Antibody side chains at the surface of a Microvirga DUF2188 protein

The surface this antibody Fv covers is one face of a helix and the strand beside it, hydrophobic in the middle and charged toward the ends. It belongs to a DUF2188 domain-containing protein from Microvirga.

Target: MSEQDLYVIRASGEGWAVHLGEETLGRFGERPQAIEAAVVVAEASARQGKAAGVVLEEGDDQVPIWDAGRDAYSDLS

Starting Fv: VH: QVQLVQSGAEVKKPGASVKVSCKAFGYTFTSYFMHWVRQAPGQGLEWVGWIYPGSGSTNYAQKFQGRVTMTRDTSISTAYMELSRLRSDDTAVYYCARLAYGRYVPDIWGQGTMVTVSS VL: DIQMTQSPSSVSASVGDRVTIACRASESEFLLLNWYQQRPGKAPQLLIYAASALASGVPSRFSGSGSGTDFTLTINSLQPEDFATYYCQQGGSTEYTFGGGTKLEIK

Here is the predicted structure of the unmutated complex.
């Protein structure tokens, strides 16, 4: 049974942080930088057979950025 | 197809400045970071900095702060790196590169621009 | 800044050998540990990203491992085309940093 790796990008001080659960994986000065990093590691997780995704945290909302299940399956509608 | 084409070799004297150009083809120039990496003859790779062409935002290695300026012209998909107050240890091949973004966006490197600084 | 220490600086090996190259980061807070291959006279090319993921088209004899501050690149069954210099590279929060390189010479 696959575990899901959900990478969360959130504003953090004057920059952006990427989280996986309680762990902060990296901090970045620019949002595109954080998105790039999160997608790279999420894609790597998906290649190991895990469900993986990237969301951008905006207040109480999570905006989907990338979804390994959707992208990896070629069902990209 | 997708490629980065750099300006030609330069020979400069100490104290001068050099500006290297890098023209992007075959991809959306404004959507990916453009990195500059140099390599002195017989030496390793050294990161100089990046520019994000979409915003013009830059980040430079601390070693080059105050001497390097990275700019771009989005109308012609071209990035520039200018290095001032040249000295002999700035002699190197200067590469522009779009570094990889997972397995779906491969790295693309320019052909390199040799900058020689000699008296 | 994060410094990357790479060892050995060079190695000479025979076709078929197993070669291991080490890379140590001065700090552990980073996501993007990459390995690049550079053949003589050519630009570098990505080999491994995210410490262990093979770039497209890279043969399975290459593998990467490690986490935190200690990383390795392993080449199993060395081939003649593997003659090159290998660089680890860290990117992320402040700067992108390359290791000093390891020159692999085939006997």

HC and LC mark the antibody's heavy and light chains, each numbered sequentially, and residues without a chain label belong to the target. All structures here are predictions, and the binding outcomes are computed from them, with nothing measured.

At the outset, HC F33, HC W50 and HC Y52 gather around E30, P32 and Q33, where the helix begins. HC Y101 and LC L32 cover its middle at V40, and HC CDR3 reaches E43 and R47 at the far end. Each variant is compared with its parent, the best design so far.

The first replacement is LC L31I, at a CDR1 leucine lying against V18, L25, F28, A37 and V41. Once it is in the sequence, predicted affinity is essentially unchanged, and the parent stays. The isoleucine makes no persistent contact, so the leucine's packing may be dispensable.

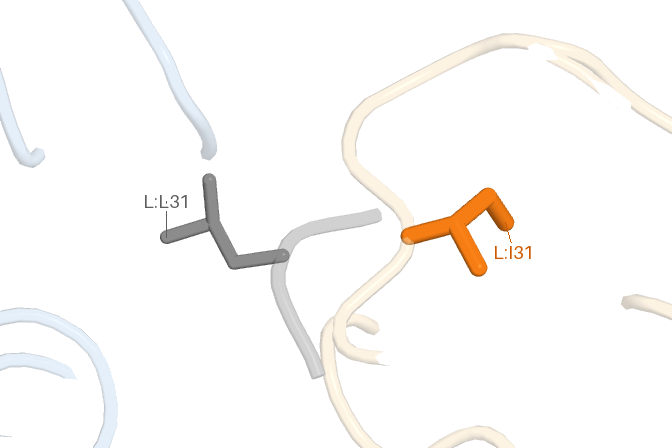
LC L31I, old side chain gray and new orange, with the old binder laid onto the new pose and no target residue (blue elsewhere) near enough to draw. Here and below, any dashes link polar atoms that lie close in one sampled model; the text goes by what most predictions agree on, which may be fewer bonds.

LC A50W + LC S93E changes a CDR2 alanine grazing V40 and A44 and a CDR3 serine grazing R27 and F28. Swap these in and the Fv is expected to bind much like the parent, so neither is kept. The pose changes, however: the tryptophan lies on L25, G26, F28, A37 and V41, while the glutamate sits near the like-charged E43 and makes a backbone hydrogen bond with R47.

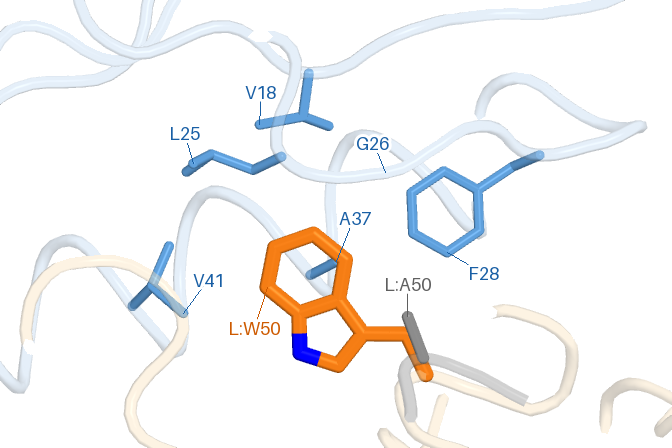
LC A50W among L25, F28, A37 and V41, with the old binder laid onto the new pose.

HC R103Y replaces a CDR3 arginine resting against E43 and R47. In the prediction it appears greatly beneficial to binding, and this variant becomes the parent. The tyrosine lies against R47, probably exchanging repulsion between two positive charges for a favorable contact between ring and arginine.

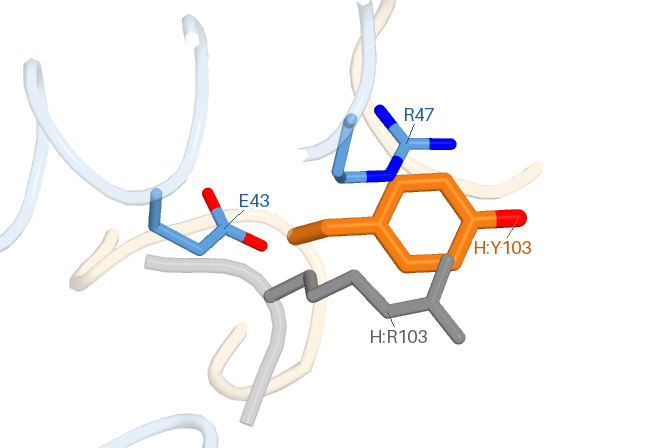
HC R103Y beside E43 and R47.

HC Y32H + LC E29Q alters both CDR1 loops, at a tyrosine with no lasting contact and a glutamate salt-bridged to R27. The pair strengthens predicted binding and is carried forward. The glutamine only brushes L25, where LC F30 takes over from LC L31. The salt bridge seems expendable, though neither replacement can be credited alone.

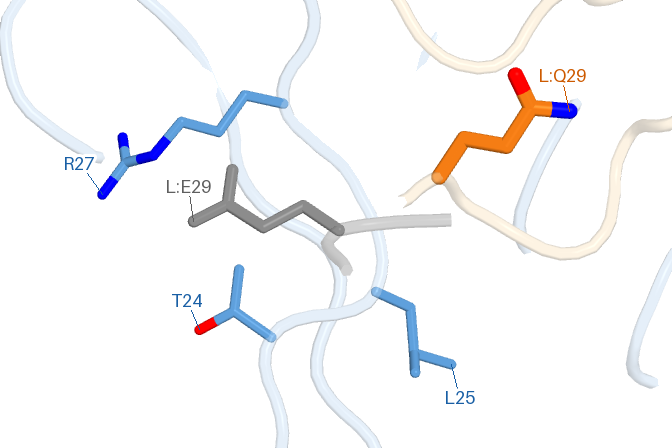
LC E29Q with T24, L25 and R27.

HC G102K + LC F30W replaces a CDR3 glycine skimming V40 and E43, along with that phenylalanine on L25. Against the target, this variant is computed to perform far worse than the parent and is dropped. The lysine meets E43 and the tryptophan E23 and L25, while HC Y101 loses V39. Added bulk at either site may disturb the fit.

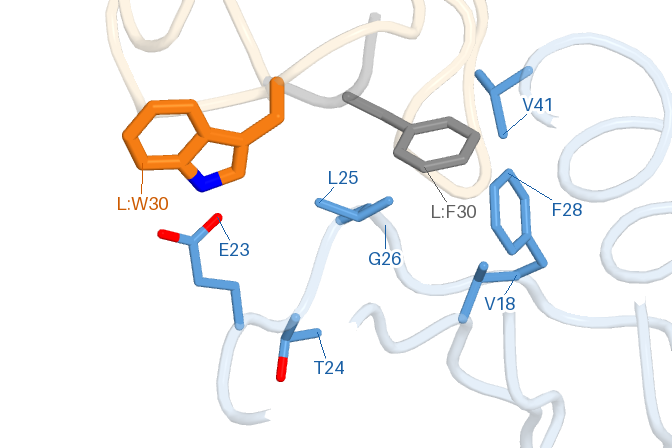
LC F30W near E23, L25 and V41.

LC Q29L changes the glutamine that brushes L25. What it produces in the model is tighter binding, and it joins the parent. The leucine also just brushes L25, while framework residue LC Y49 gains packing against E43. A nonpolar side chain may suit this edge, but the local contacts do not explain the gain.

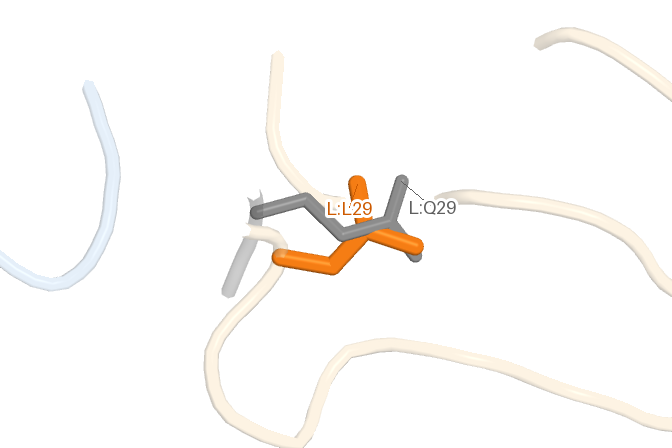
LC Q29L, with no target residue close enough to draw.

HC V105A shortens a CDR3 valine that rests on Y73. With alanine in the sequence, predicted affinity is far lower, so valine stays. No reliable pose emerges. Plausibly the valine's two methyl groups supply packing that anchors the loop.

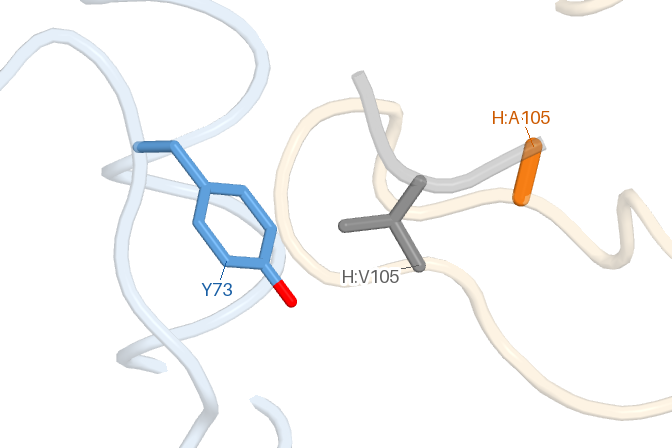
HC V105A beside Y73, with the variant laid onto the parent's pose.

HC Y103R + LC Y96L replaces two CDR3 tyrosines. The first lies on R47 and has a backbone hydrogen bond with E43, and the second hydrogen-bonds to E36. Swap both and the Fv ends up a much weaker binder in the model, so the parent stands. The arginine keeps the backbone bond but brings its charge near R47, and the leucine gives up E36 and merely grazes Q33. Either could contribute.

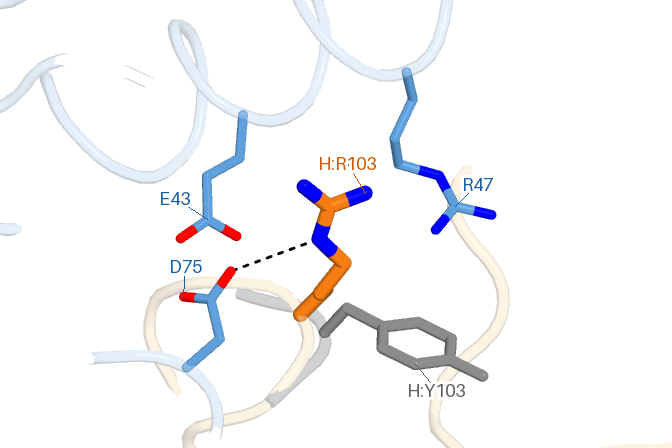
HC Y103R with E43, R47 and D75.

Next comes HC Y103R alone, again removing the ring from R47. It appears severely detrimental to predicted binding and is discarded. The backbone bond to E43 survives, but HC Y101 and LC Y49 both lose V40, as they do in the double variant. This replacement suffices for a large loss, likely through repulsion from R47, which leaves the cost of LC Y96L unknown.

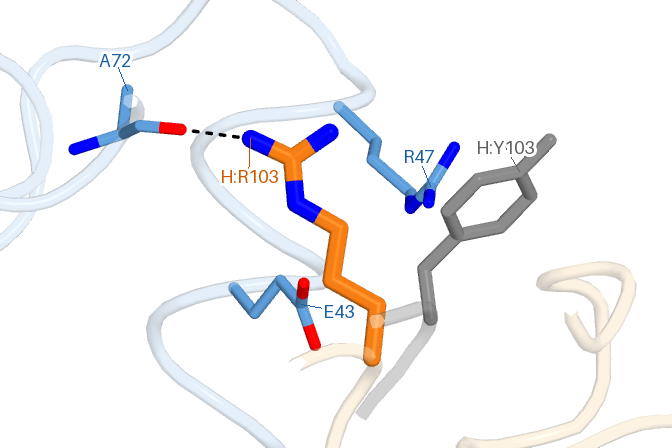
HC Y103R with E43, R47 and A72.

HC D107T + LC F30Y changes a CDR3 aspartate without stable target contact and the phenylalanine now nestled against Y7, L25 and V41. The pair leaves modelled binding about unchanged and is not adopted. The threonine stays clear of the target, and the tyrosine preserves the ring's packing and adds a hydrogen bond to Y7. Losses elsewhere, at Q33, V39 and V40, may offset that bond.

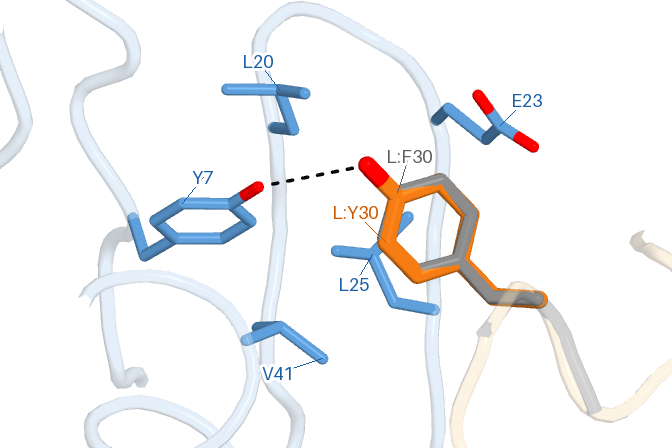
LC F30Y against Y7, L25 and V41.

LC F30K puts lysine in place of the same ring on Y7, L25 and V41. This variant is predicted to perform far worse than the parent, which is retained. The Fv cannot be placed with confidence, presumably because a flexible, charged side chain is a poor match for this hydrophobic patch.

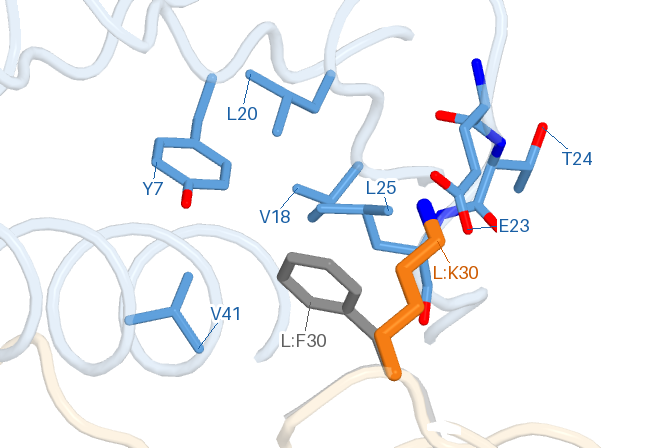
LC F30K near Y7, L25 and V41, with the variant laid onto the parent's pose.

HC Y103Q + LC G92V replaces the tyrosine on R47 and a CDR3 glycine skimming G26, R27 and F28. What the pair produces is much weaker computed binding, and it is set aside. The glutamine retains the backbone bond to E43 without packing against R47, and the valine only grazes the strand from L25 to F28. Losing the ring is a plausible cause, but valine could also strain a loop shaped around glycine.

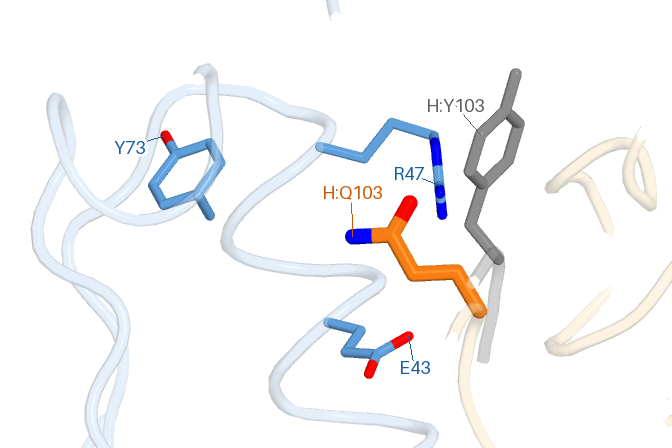
HC Y103Q with E43, R47 and Y73.

LC A50D changes the alanine now lightly touching V40, V41 and A44. Once aspartate is there, expected affinity is far lower, and alanine stays. There is no dependable pose to inspect, but burying a carboxylate against this nonpolar stretch of helix would probably be costly.

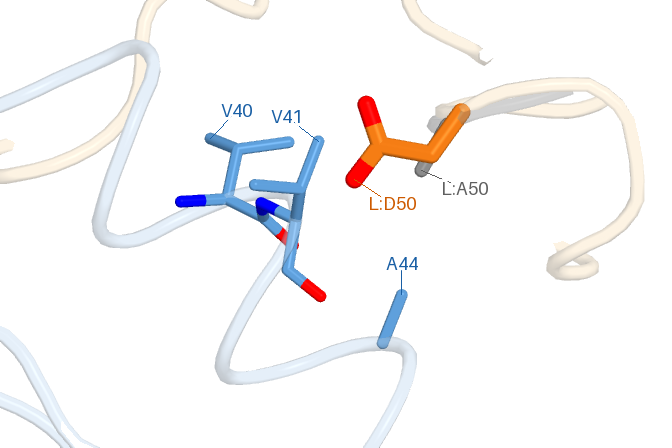
LC A50D facing V40, V41 and A44, with the variant laid onto the parent's pose.

LC A50L presents leucine to those same helix residues. Swap it in and the Fv ends up a far weaker predicted binder, so the parent remains. Again the pose is uncertain. Since leucine is nonpolar, the likely constraint is space, consistent with the earlier tryptophan being tolerated in a different pose, alongside LC S93E.

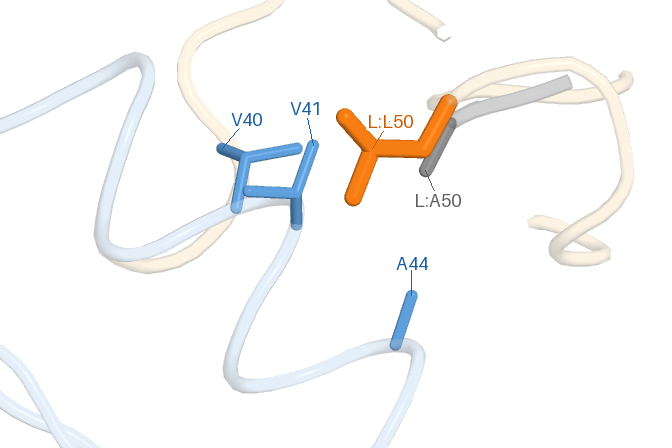
LC A50L facing V40, V41 and A44, with the variant laid onto the parent's pose.

HC S57R replaces a CDR2 serine just within reach of E30. It appears inconsequential for modelled binding and is not kept. The arginine forms a salt bridge with E30, while HC W50 loses its packing against Q33. An ion pair at the rim, competing with water, may be worth little.

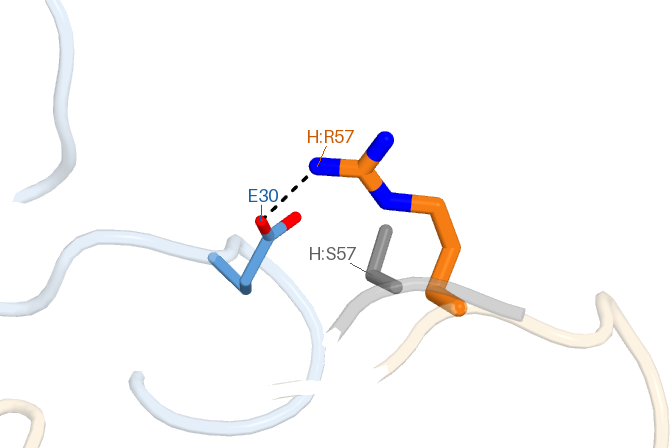
HC S57R beside E30.

LC L32V shortens a CDR1 leucine seated on A37 and V41. It weakens predicted binding, so leucine stays. The valine scarcely reaches V41, and although LC A53 picks up A44, leucine's extra length seems necessary to fill the space against the helix.

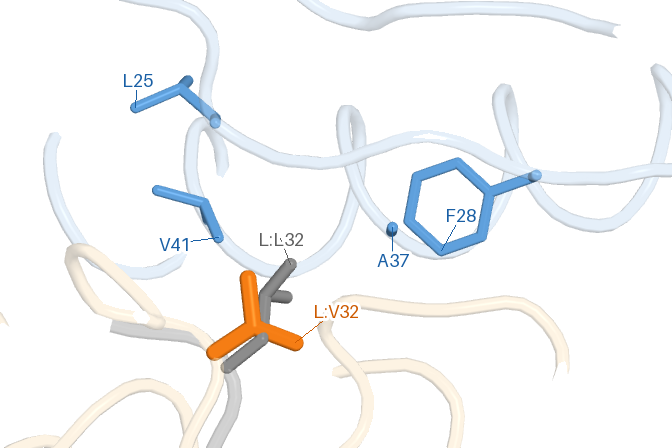
LC L32V with L25, F28, A37 and V41.

LC F30L exchanges the ring on Y7, L25 and V41 for an aliphatic side chain. Against the target, the variant is computed to perform worse than the parent and is dropped. Leucine holds L25 but loses Y7 and V41. The penalty is milder than with lysine, suggesting that hydrophobicity helps but a ring is needed to span the patch.

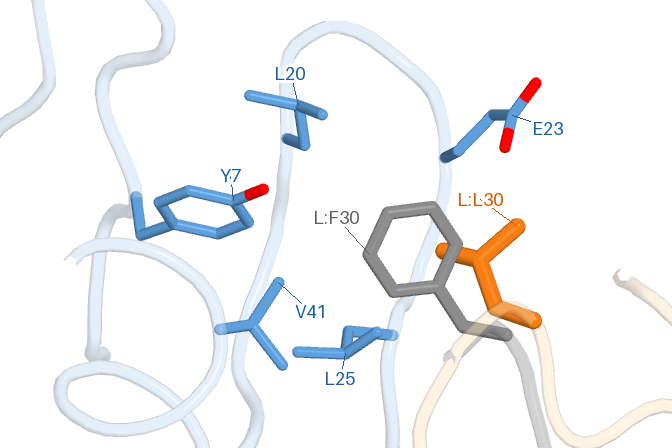
LC F30L with Y7, L25 and V41.

The best design overall carries HC Y32H + HC R103Y + LC E29L. It is predicted to bind far better than the starting Fv, with moderate confidence in the modelled interface.

Final Fv: VH: QVQLVQSGAEVKKPGASVKVSCKAFGYTFTSHFMHWVRQAPGQGLEWVGWIYPGSGSTNYAQKFQGRVTMTRDTSISTAYMELSRLRSDDTAVYYCARLAYGYYVPDIWGQGTMVTVSS VL: DIQMTQSPSSVSASVGDRVTIACRASESLFLLLNWYQQRPGKAPQLLIYAASALASGVPSRFSGSGSGTDFTLTINSLQPEDFATYYCQQGGSTEYTFGGGTKLEIK

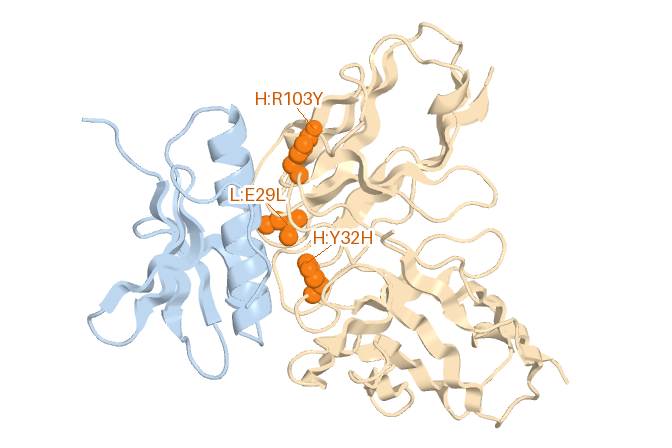
The final complex, target pale blue and Fv pale orange, with side chains that differ from the start as orange spheres.

For this target, the predictions favor close nonpolar packing along the helix and its neighboring strand. They prefer tyrosine at HC 103 against R47, valine at HC 105 on Y73, leucine at LC 32 on A37 and V41, and a small alanine at LC 50. LC 30 is best served by phenylalanine, or apparently tyrosine, across Y7, L25 and V41, and leucine is preferred to glutamine at LC 29. HC F33, HC W50, HC Y101, LC Y49 and LC Y96 add packing and hydrogen bonds, though none is varied alone.

The predictions argue against positive charge facing R47, charge at LC 30 or LC 50, extra bulk at LC 50 in this pose, and trimming HC V105 or LC L32. Salt bridges at the rim, to R27 or E30, show no clear predicted benefit.